The most distinctive feature of this site is an exposed arginine in a loop of the target, bordered by a small greasy patch and surrounded by several more arginines. A binder here has to answer a lot of positive charge and still find something oily to rest on.

The target is a transcriptional regulator of the XRE family from Cyanophyceae; proteins of this family typically bind DNA through a helix-turn-helix fold. The sequence used may be a single domain of it.

Target sequence: MDMLLERKPLIRWKLRELMARKRVSIRKLAELTGMHRNSINHLRDFDVLPQVGAETLEKLCRALQCTPSDLIEYIPEPEEEQI

The binder was a 94-residue minibinder.

Starting design: QSASEFFEEVLIALDRKFGAARRSGRADRRAVDNIAFVFRYQLNEQRRRGKLSLEMHDAADGAMDRAVAKLLAGDPDAEDEIEEEFFELMDQFD

Here is the predicted structure of the unmutated complex.
């Protein structure tokens, strides 16, 4: 299997960065959401939008006092200039 | 870049190493040492430029020493403790 040819991420998942910016630890987020630490660490380890449902997004946004746009960023793949 | 933004970036890097160590079962010593080296280099630069008191420099050095030790020991509570220490540093610089 050629894993080295996987496409670059276009939808960034920013949970780790947002938690640091909001100064919300794993322990605190688990307390606020009722999610297990392992689930939070799993979600936090993604750099690309993981499989996440609306209920989980709602819990995260409520706990972090944010909107989905704070967690998810579309970054288009840069286009080379064409001559 | 503010001091708080600097500590935020370093904490993110440390947290990524905690995650990697959890998945692999061992800490990556070289990667951790590199994070600590970059942190202290930049900390010394801020001190040299007069943007950091000796007290704050020593506090930040101590926090990094503890973070490295906890990461390498594989302490199950280490992530929370390191996050709390770095959040406190960020609050002091705000």
């Amino acid at each position: 299997m050629d894993m080295l040819l996987e496409r670059k991420p276009l939808i960034r998942w920013k949970l780790r960065e947002l938690m640091a910016r909001k100064r919300v630890s794993i322990r605190k987020l688990a307390e606020l959401t009722g999610m297990h630490r392992n689930s939070i660490n799993h979600l936090r380890d993604f750099d690309v939008l993981p499989q996440v449902g609306a209920e989980t997004l709602e819990k995260l946004c409520r706990a972090l006092q944010c909107t989905p746009s704070d967690l998810i960023e579309y970054i288009p793949e840069p286009e080379e200039e064409q001559i | 870049q503010s001091a708080s933004e600097f500590f935020e970036e370093v904490l993110i890097a440390l947290d990524r190493k905690f995650g990697a160590a959890r998945r692999s079962g061992r800490a990556d010593r070289r990667a951790v040492d590199n994070i600590a080296f970059v942190f202290r280099y930049q900390l010394n630069e801020q001190r040299r430029r007069g943007k950091l008191s000796l007290e704050m420099h020593d506090a930040a050095d101590g926090a990094m020493d503890r973070a490295v030790a906890k990461l390498l020991a594989g302490d199950p509570d280490a992530e929370d403790e390191i996050e709390e220490e770095f959040f406190e540093l960020m609050d002091q610089f705000d």

The structures were computed, and so were the verdicts on binding: both come from modelling, not from experiment. Whether any of these designs really binds is unknown.

The arginine in question is the target's Arg23. In the starting model it met Phe87, Met90, Asp91 and Asp94 of the binder. Phe87 also touched the target's Ala20, Val24 and Ser25. Helix 1 of the binder supplied Glu8, Ile12, Asp15, Arg16, Arg22 and Arg23; helix 4 supplied Glu79, Asp80, Glu83, Glu84 and Phe87. Each mutant below was compared with the template, meaning the best design so far.

The first mutant carried F87Y, on helix 4. It was predicted to impair binding. Phe87 lay against the target's Ala20, Arg23, Val24 and Ser25. Tyr87 kept all four contacts and added side-chain hydrogen bonds to the backbone of Met19 and Val24. The contacts alone do not explain the loss; perhaps the added polar group was a poor fit for a partly greasy patch. The template stayed as it was.

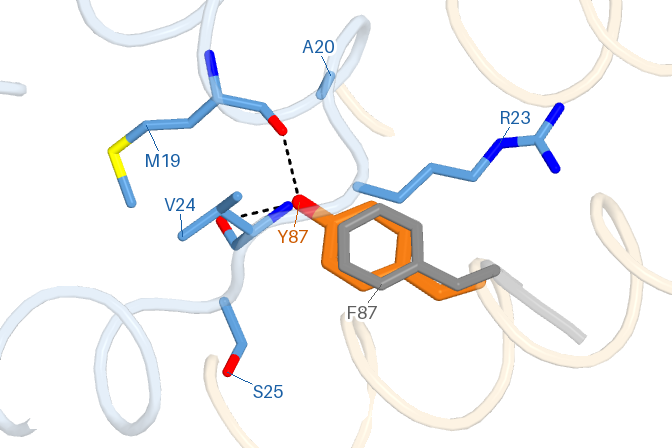
F87Y, with the old side chain in gray, the new one in orange, and the target's Met19, Ala20, Arg23, Val24 and Ser25 in blue. Throughout, dashed lines are the polar contacts of just the one model drawn; the text follows the consensus of the predictions, so the two can differ.

The next mutant combined E8R + I12A, both on helix 1. The modelled interface deteriorated greatly. In the template, Glu8 lay over the target's Ala20 and Arg21 and formed a salt bridge with Arg21, while Ile12 rested on Arg16, Glu17 and Ala20. The mutant's docking was too uncertain to read new contacts. Arginine at 8 would probably repel the target's Arg21, and alanine offers less greasy surface than isoleucine, but the pair cannot be separated. The template was kept.

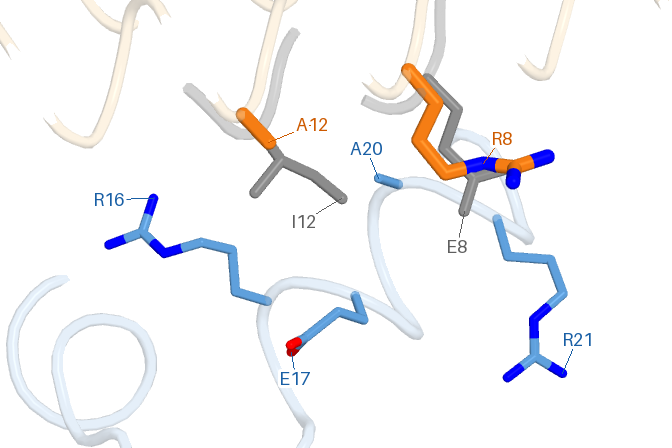
E8R + I12A, shown with the target's Arg16, Glu17, Ala20 and Arg21.

E8D + D15N also changed helix 1. A large predicted loss followed. Asp8 kept the negative charge of Glu8 on a shorter side chain. Asp15 had paired with the target's Arg44 and made a hydrogen bond to Arg16 through its own backbone; Asn15 has no charge for such a pair. No reliable arrangement emerged, so the weaker charge pairing at 15 and the shorter reach at 8 are both only possible causes. The template was unchanged.

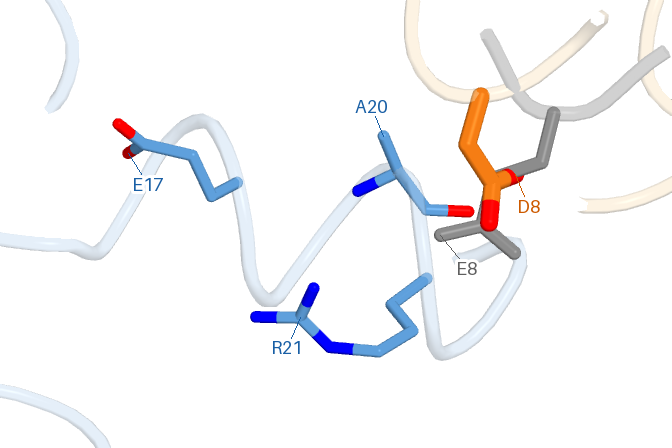
E8D, shown with the target's Glu17, Ala20 and Arg21.

R16P + E83D changed one residue on each contacting helix. This mutant was predicted to impair binding severely. The binder's Arg16 had formed a salt bridge with the target's Asp47, despite sitting near the target's own Arg16. Pro16 still touched that arginine but lost the salt bridge. Asp83 kept the bridge to the target's Arg44 but lost Glu83's contact with Ser25 and its hydrogen bond to the backbone of Ile26. Proline also tends to disturb a helix, a likely part of the problem, though the double edit does not prove it. The template carried on.

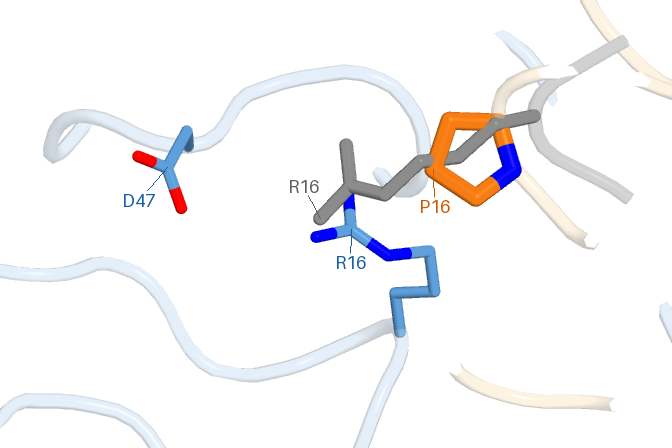
R16P, shown with the target's Arg16 and Asp47.

In I12K + D80Y, a greasy residue on helix 1 became charged and an acidic one on helix 4 became aromatic. The modelled interface again deteriorated greatly. Ile12 had covered the target's Arg16, Glu17 and Ala20. Asp80 had bridged to Arg27 and Arg37 and made a hydrogen bond to the backbone of Arg27. The new contacts could not be trusted. Lysine's charge is a plausible burden beside the target's Arg16, but the share owed to Tyr80 is unknown. The template remained.

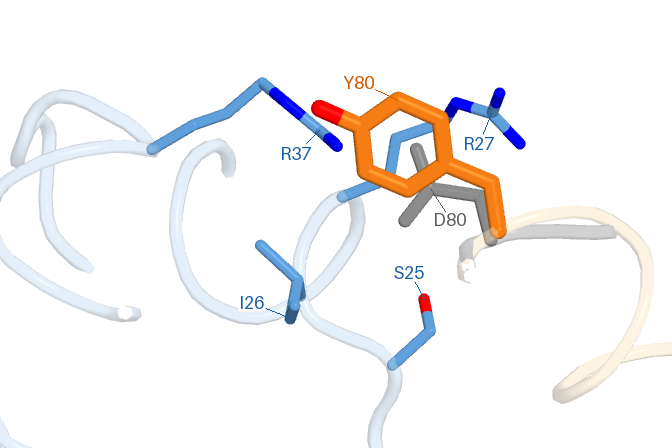
D80Y, laid onto the earlier design's pose, with the target's Ser25, Ile26, Arg27 and Arg37.

R22A + F87L shortened a side chain on helix 1 and replaced the aromatic ring on helix 4. A large predicted loss resulted. Arg22 had rested against the target's Asn41, and Phe87 against the patch around Arg23. The model gave no dependable view of the replacements. Leucine is greasy but lacks the ring, and alanine cannot reach as far as arginine; either change could have mattered. The template did not move.

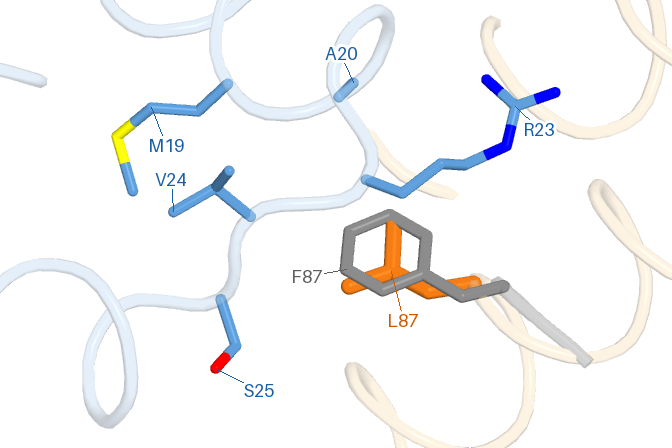
F87L, shown with the target's Met19, Ala20, Arg23, Val24 and Ser25.

R16Q + R23G removed two positive charges from helix 1. Binding was predicted to be badly impaired. The binder's Arg16 had paired with the target's Asp47, and its Arg23 with the target's Asp45. Neither glutamine nor glycine can form a salt bridge, which probably contributed, though the uncertain pose hides what replaced those contacts. The template was retained.

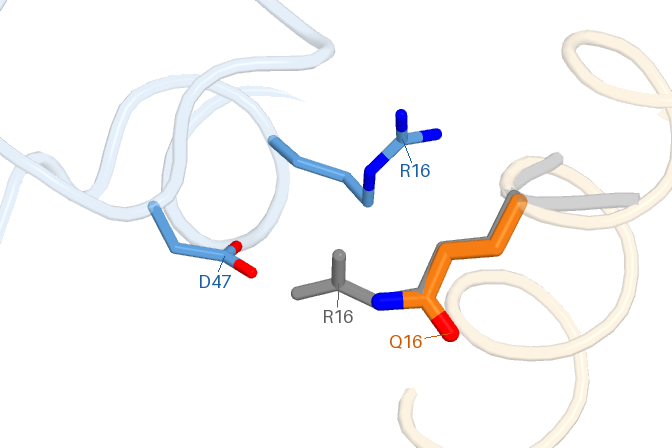
R16Q, shown with the target's Arg16 and Asp47.

R22G + F87A cut back both side chains further. The modelled interface deteriorated greatly. The contact of Arg22 with the target's Asn41 and the broad cover of Phe87 over Ala20, Arg23, Val24 and Ser25 were at stake, and no credible pose showed what was left. Loss of side-chain bulk at both places is the simplest inference; the edits were not tested apart. The template stood.

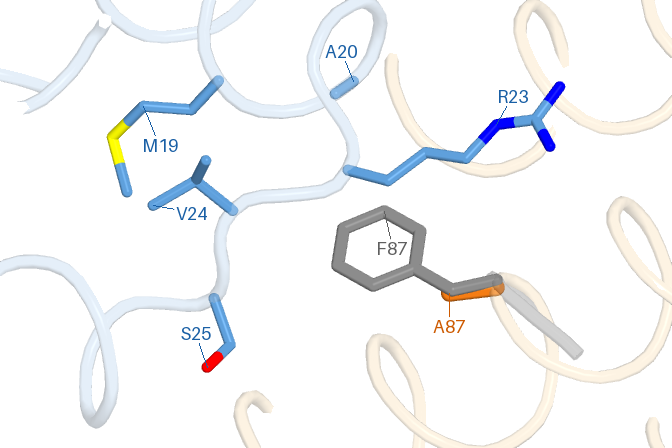
F87A, laid onto the earlier design's pose, with the target's Met19, Ala20, Arg23, Val24 and Ser25.

D15E + F87M lengthened an acid on helix 1 and exchanged the ring on helix 4 for a flexible greasy chain. Predicted binding was essentially unchanged. Glu15 kept the salt bridge to the target's Arg44 and touched Arg16, but the backbone hydrogen bond from position 15 was gone. Met87 still covered Arg23, Val24 and Ser25, though not Ala20. Both replacements kept the general character of the originals, which may be why little changed. With no gain, the template was not replaced.

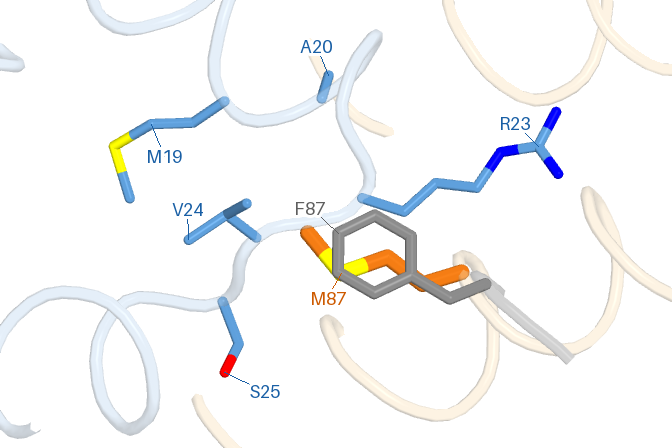
F87M, shown with the target's Met19, Ala20, Arg23, Val24 and Ser25.

G19S + D80S placed a serine on each contacting helix. This mutant was predicted to improve binding plainly. Gly19 had made only marginal contact with the target's Asp45; Ser19 formed hydrogen bonds with Arg16 and Asp45. Ser80 gave up Asp80's salt bridges to Arg27 and Arg37 but kept the hydrogen bond to the backbone of Arg27. The new polar contacts of Ser19 offer a reasonable explanation, but the two edits were not separated. Both entered the template.

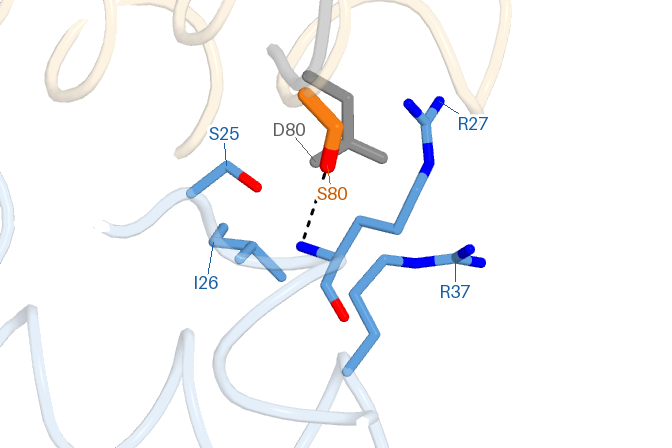
D80S, shown with the target's Ser25, Ile26, Arg27 and Arg37.

P76W + F87Q, made on this new template, changed a loop residue and the helix 4 aromatic. There was a large predicted loss. Pro76 had only grazed the target's Arg37, whereas Phe87 covered the patch around Arg23. The mutant's contacts were not resolved with any confidence. Glutamine is polar where phenylalanine was greasy, a likely handicap, but the bulky Trp76 may also have interfered. The template was left alone.

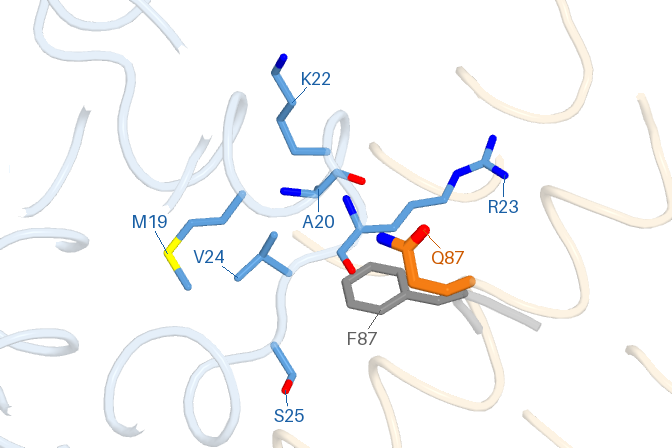
F87Q, laid onto the earlier design's pose, with the target's Met19, Ala20, Lys22, Arg23, Val24 and Ser25.

R16I + E84K altered charge on both helices. Binding was predicted to suffer severely. Ile16 cannot form the salt bridge that Arg16 had with the target's Asp47. Glu84 had bridged to Arg27 and made a hydrogen bond to Ser25; Lys84 would put positive charge near that arginine. Both changes look electrically unfavorable, but the pose was unreliable and their shares are unknown. The template held.

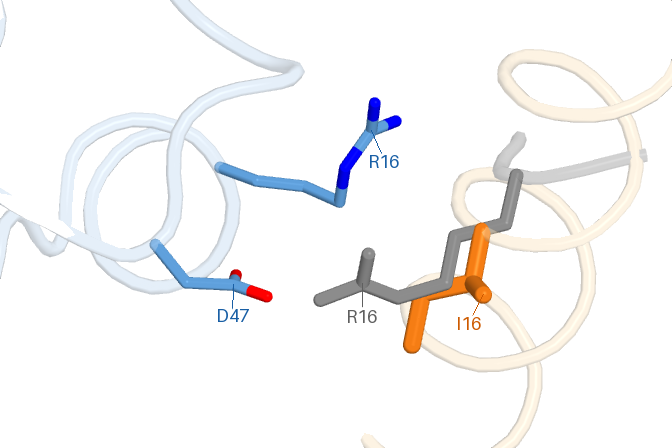
R16I, laid onto the earlier design's pose, with the target's Arg16 and Asp47.

E8Y + F87H replaced an acid on helix 1 and the ring on helix 4. The modelled interface deteriorated greatly. Tyr8 has no negative charge for the target's Arg21, and His87 is a more polar ring than Phe87. These are plausible costs, not demonstrated ones, since the new contacts could not be read. The template persisted.

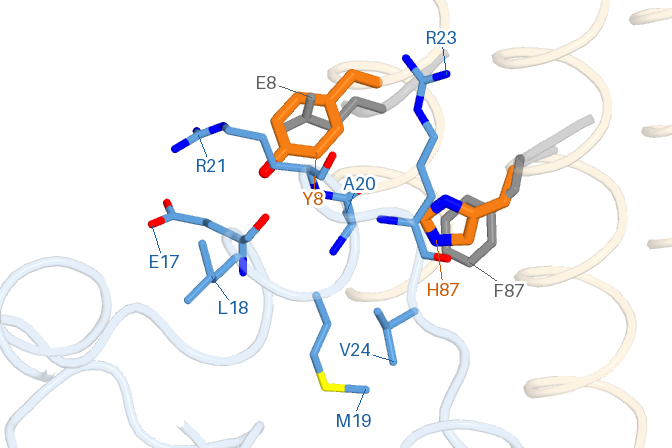
E8Y + F87H, laid onto the earlier design's pose, with the target's Glu17, Leu18, Met19, Ala20, Arg21, Arg23 and Val24.

I12A + S80D trimmed helix 1 and restored the starting aspartate on helix 4. A large predicted loss followed. Ile12 had covered the target's Arg16, Glu17 and Ala20, and Ser80 had a hydrogen bond to the backbone of Arg27. Because the starting design had tolerated Asp80, the smaller greasy surface at 12 is the likelier problem, but the pairing leaves doubt. The template was unaltered.

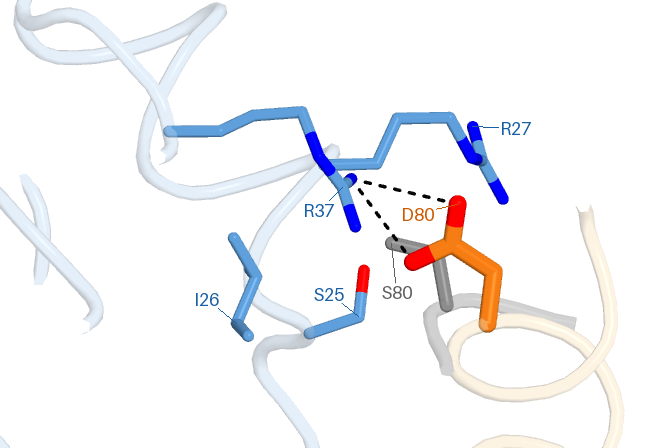
S80D, shown with the target's Ser25, Ile26, Arg27 and Arg37.

A21L enlarged a helix 1 residue with no steady target contact. It was predicted to impair binding. Leu21 made no steady contact either. Elsewhere, the binder's Arg16 came near the target's Arg12, a like-charge approach that may have cost something, while Glu83 gained contact with Ile26. These shifts do not clearly explain the result. The template was kept.

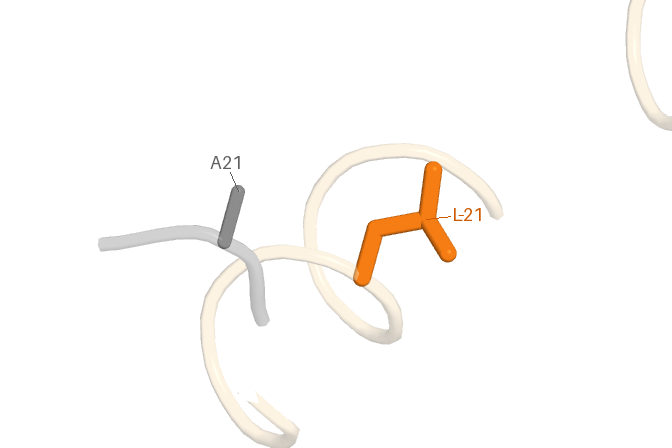
A21L, with the old binder laid onto the new pose and no target residue close enough to be drawn.

F7L changed another helix 1 residue without steady target contact. The modelled interface improved plainly. Neither Phe7 nor Leu7 touched the target steadily, and no other contact change was seen, so the interface offers no explanation. Leu7 joined the template.

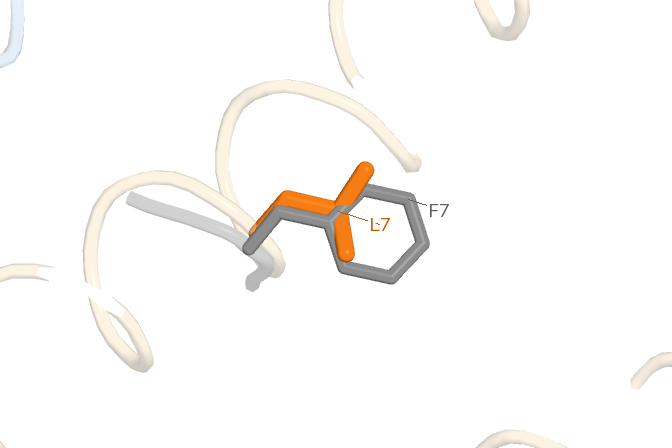
F7L, with no target residue close enough to be drawn.

E8Q, again on helix 1, tested position 8 by itself. A predicted loss resulted. Gln8 still lay over the target's Ala20 and Arg21, but the salt bridge with Arg21 was gone. A hydrogen bond between the binder's Glu79 and the target's Asn41 also disappeared. Because glutamine is close to glutamate in size, the missing charge is the likeliest reason. The template kept Glu8.

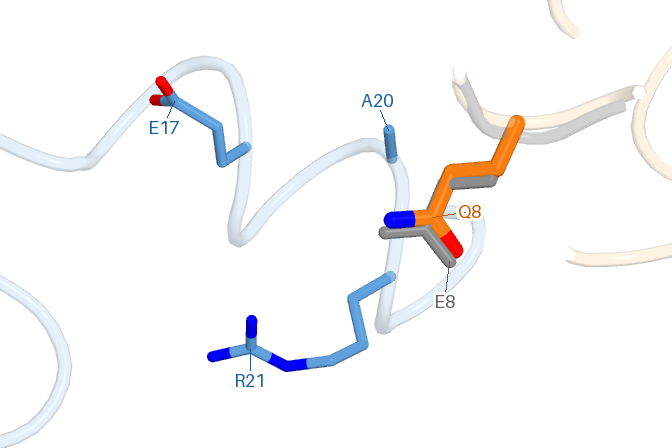
E8Q, shown with the target's Glu17, Ala20 and Arg21.

E9R + D15S changed two more helix 1 residues. Binding was predicted to improve plainly. Neither Glu9 nor Arg9 had a steady target contact. Asp15 had a salt bridge with the target's Arg44; Ser15 replaced it with hydrogen bonds to Arg16 and Arg44, plus one to Arg16 from its own backbone. That small polar side chain may suit the pair of arginines, but Arg9's share is unknown. Both edits passed into the template.

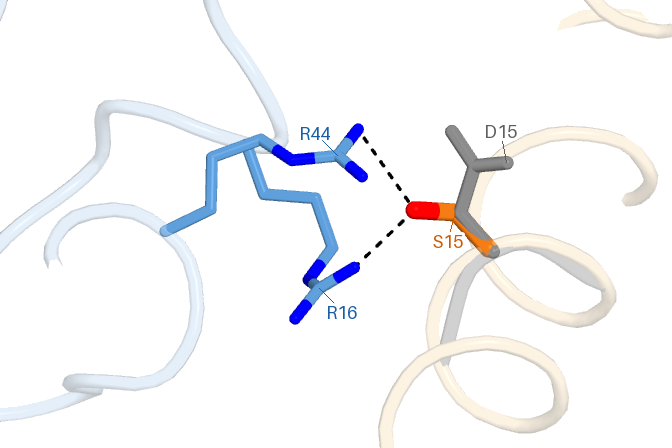
D15S, shown with the target's Arg16 and Arg44.

I12T + R22S made two helix 1 side chains smaller. The mutant was predicted to impair binding severely. Ile12 had rested on the target's Glu17 and Ala20; Thr12 touched Arg16 and Glu17 but no longer Ala20. Arg22 had contacted and hydrogen-bonded Asn41, whereas Ser22 had no steady target contact. Lost greasy cover and lost reach both fit the result, without showing which mattered more. The template was not changed.

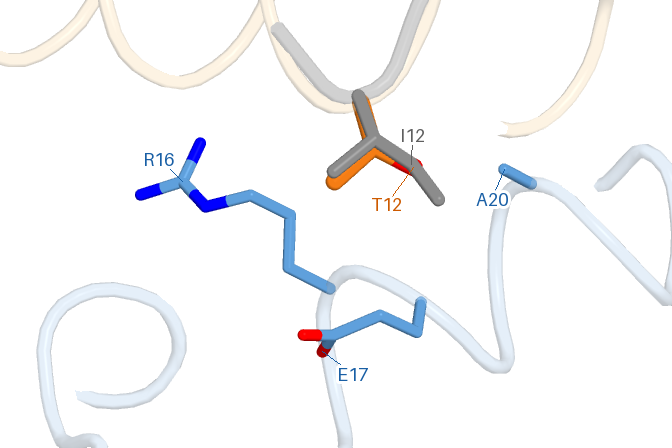
I12T, shown with the target's Arg16, Glu17 and Ala20.

The best design was therefore the template carrying F7L + E9R + D15S + G19S + D80S, predicted to bind far better than the starting design.

Final design: QSASEFLERVLIALSRKFSAARRSGRADRRAVDNIAFVFRYQLNEQRRRGKLSLEMHDAADGAMDRAVAKLLAGDPDAESEIEEEFFELMDQFD

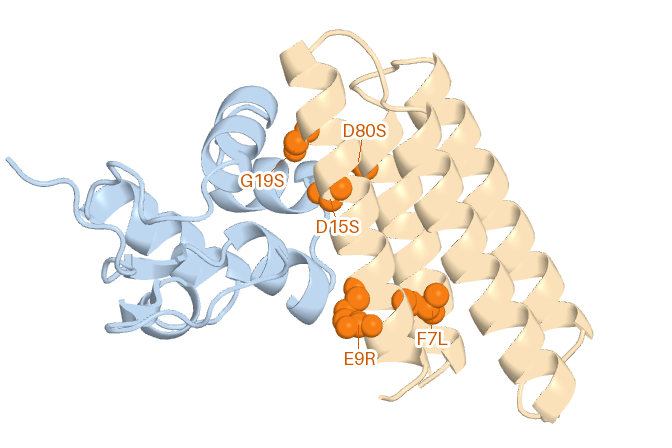
The whole final complex, with the target in pale blue, the binder in pale orange, and the side chains that differ from the start as orange spheres.

What does this target want from a binder? The predictions favor a greasy side chain at 87 over the target's Ala20, Arg23, Val24 and Ser25. Phenylalanine served best; methionine held level alongside D15E, and tyrosine alone was worse. Leucine, alanine, glutamine and histidine all appeared in much weaker pairs, so their individual costs remain uncertain. At 12, the predictions favor isoleucine against Glu17 and Ala20; alanine, lysine and threonine each appeared in failing combinations.

Around that core, charge should be matched to its partner. Glutamate at 8 is the best-supported case, because losing its charge alone weakened the predicted interface with the target's Arg21. Arginine at 16 and 23 faces Asp47 and Asp45, and arginine at 22 reaches Asn41; replacements there always came with other edits, so these are sensible preferences, not isolated proofs. Glutamates at 79, 83 and 84 and aspartate at 91 also answer the target's arginines in the final model.

More acid is not always better, however. The predictions favored designs with serine at 15, 19 and 80, where small polar side chains could hydrogen-bond, though each arrived with a partner edit. Avoid uncharged replacements at 8, be wary of shortening 12 or 22, and do not assume that an extra hydrogen bond, as with Tyr87, will pay for itself. Positions away from the interface deserve testing too: F7L helped and A21L hurt in the predictions, and the contacts did not clearly explain either.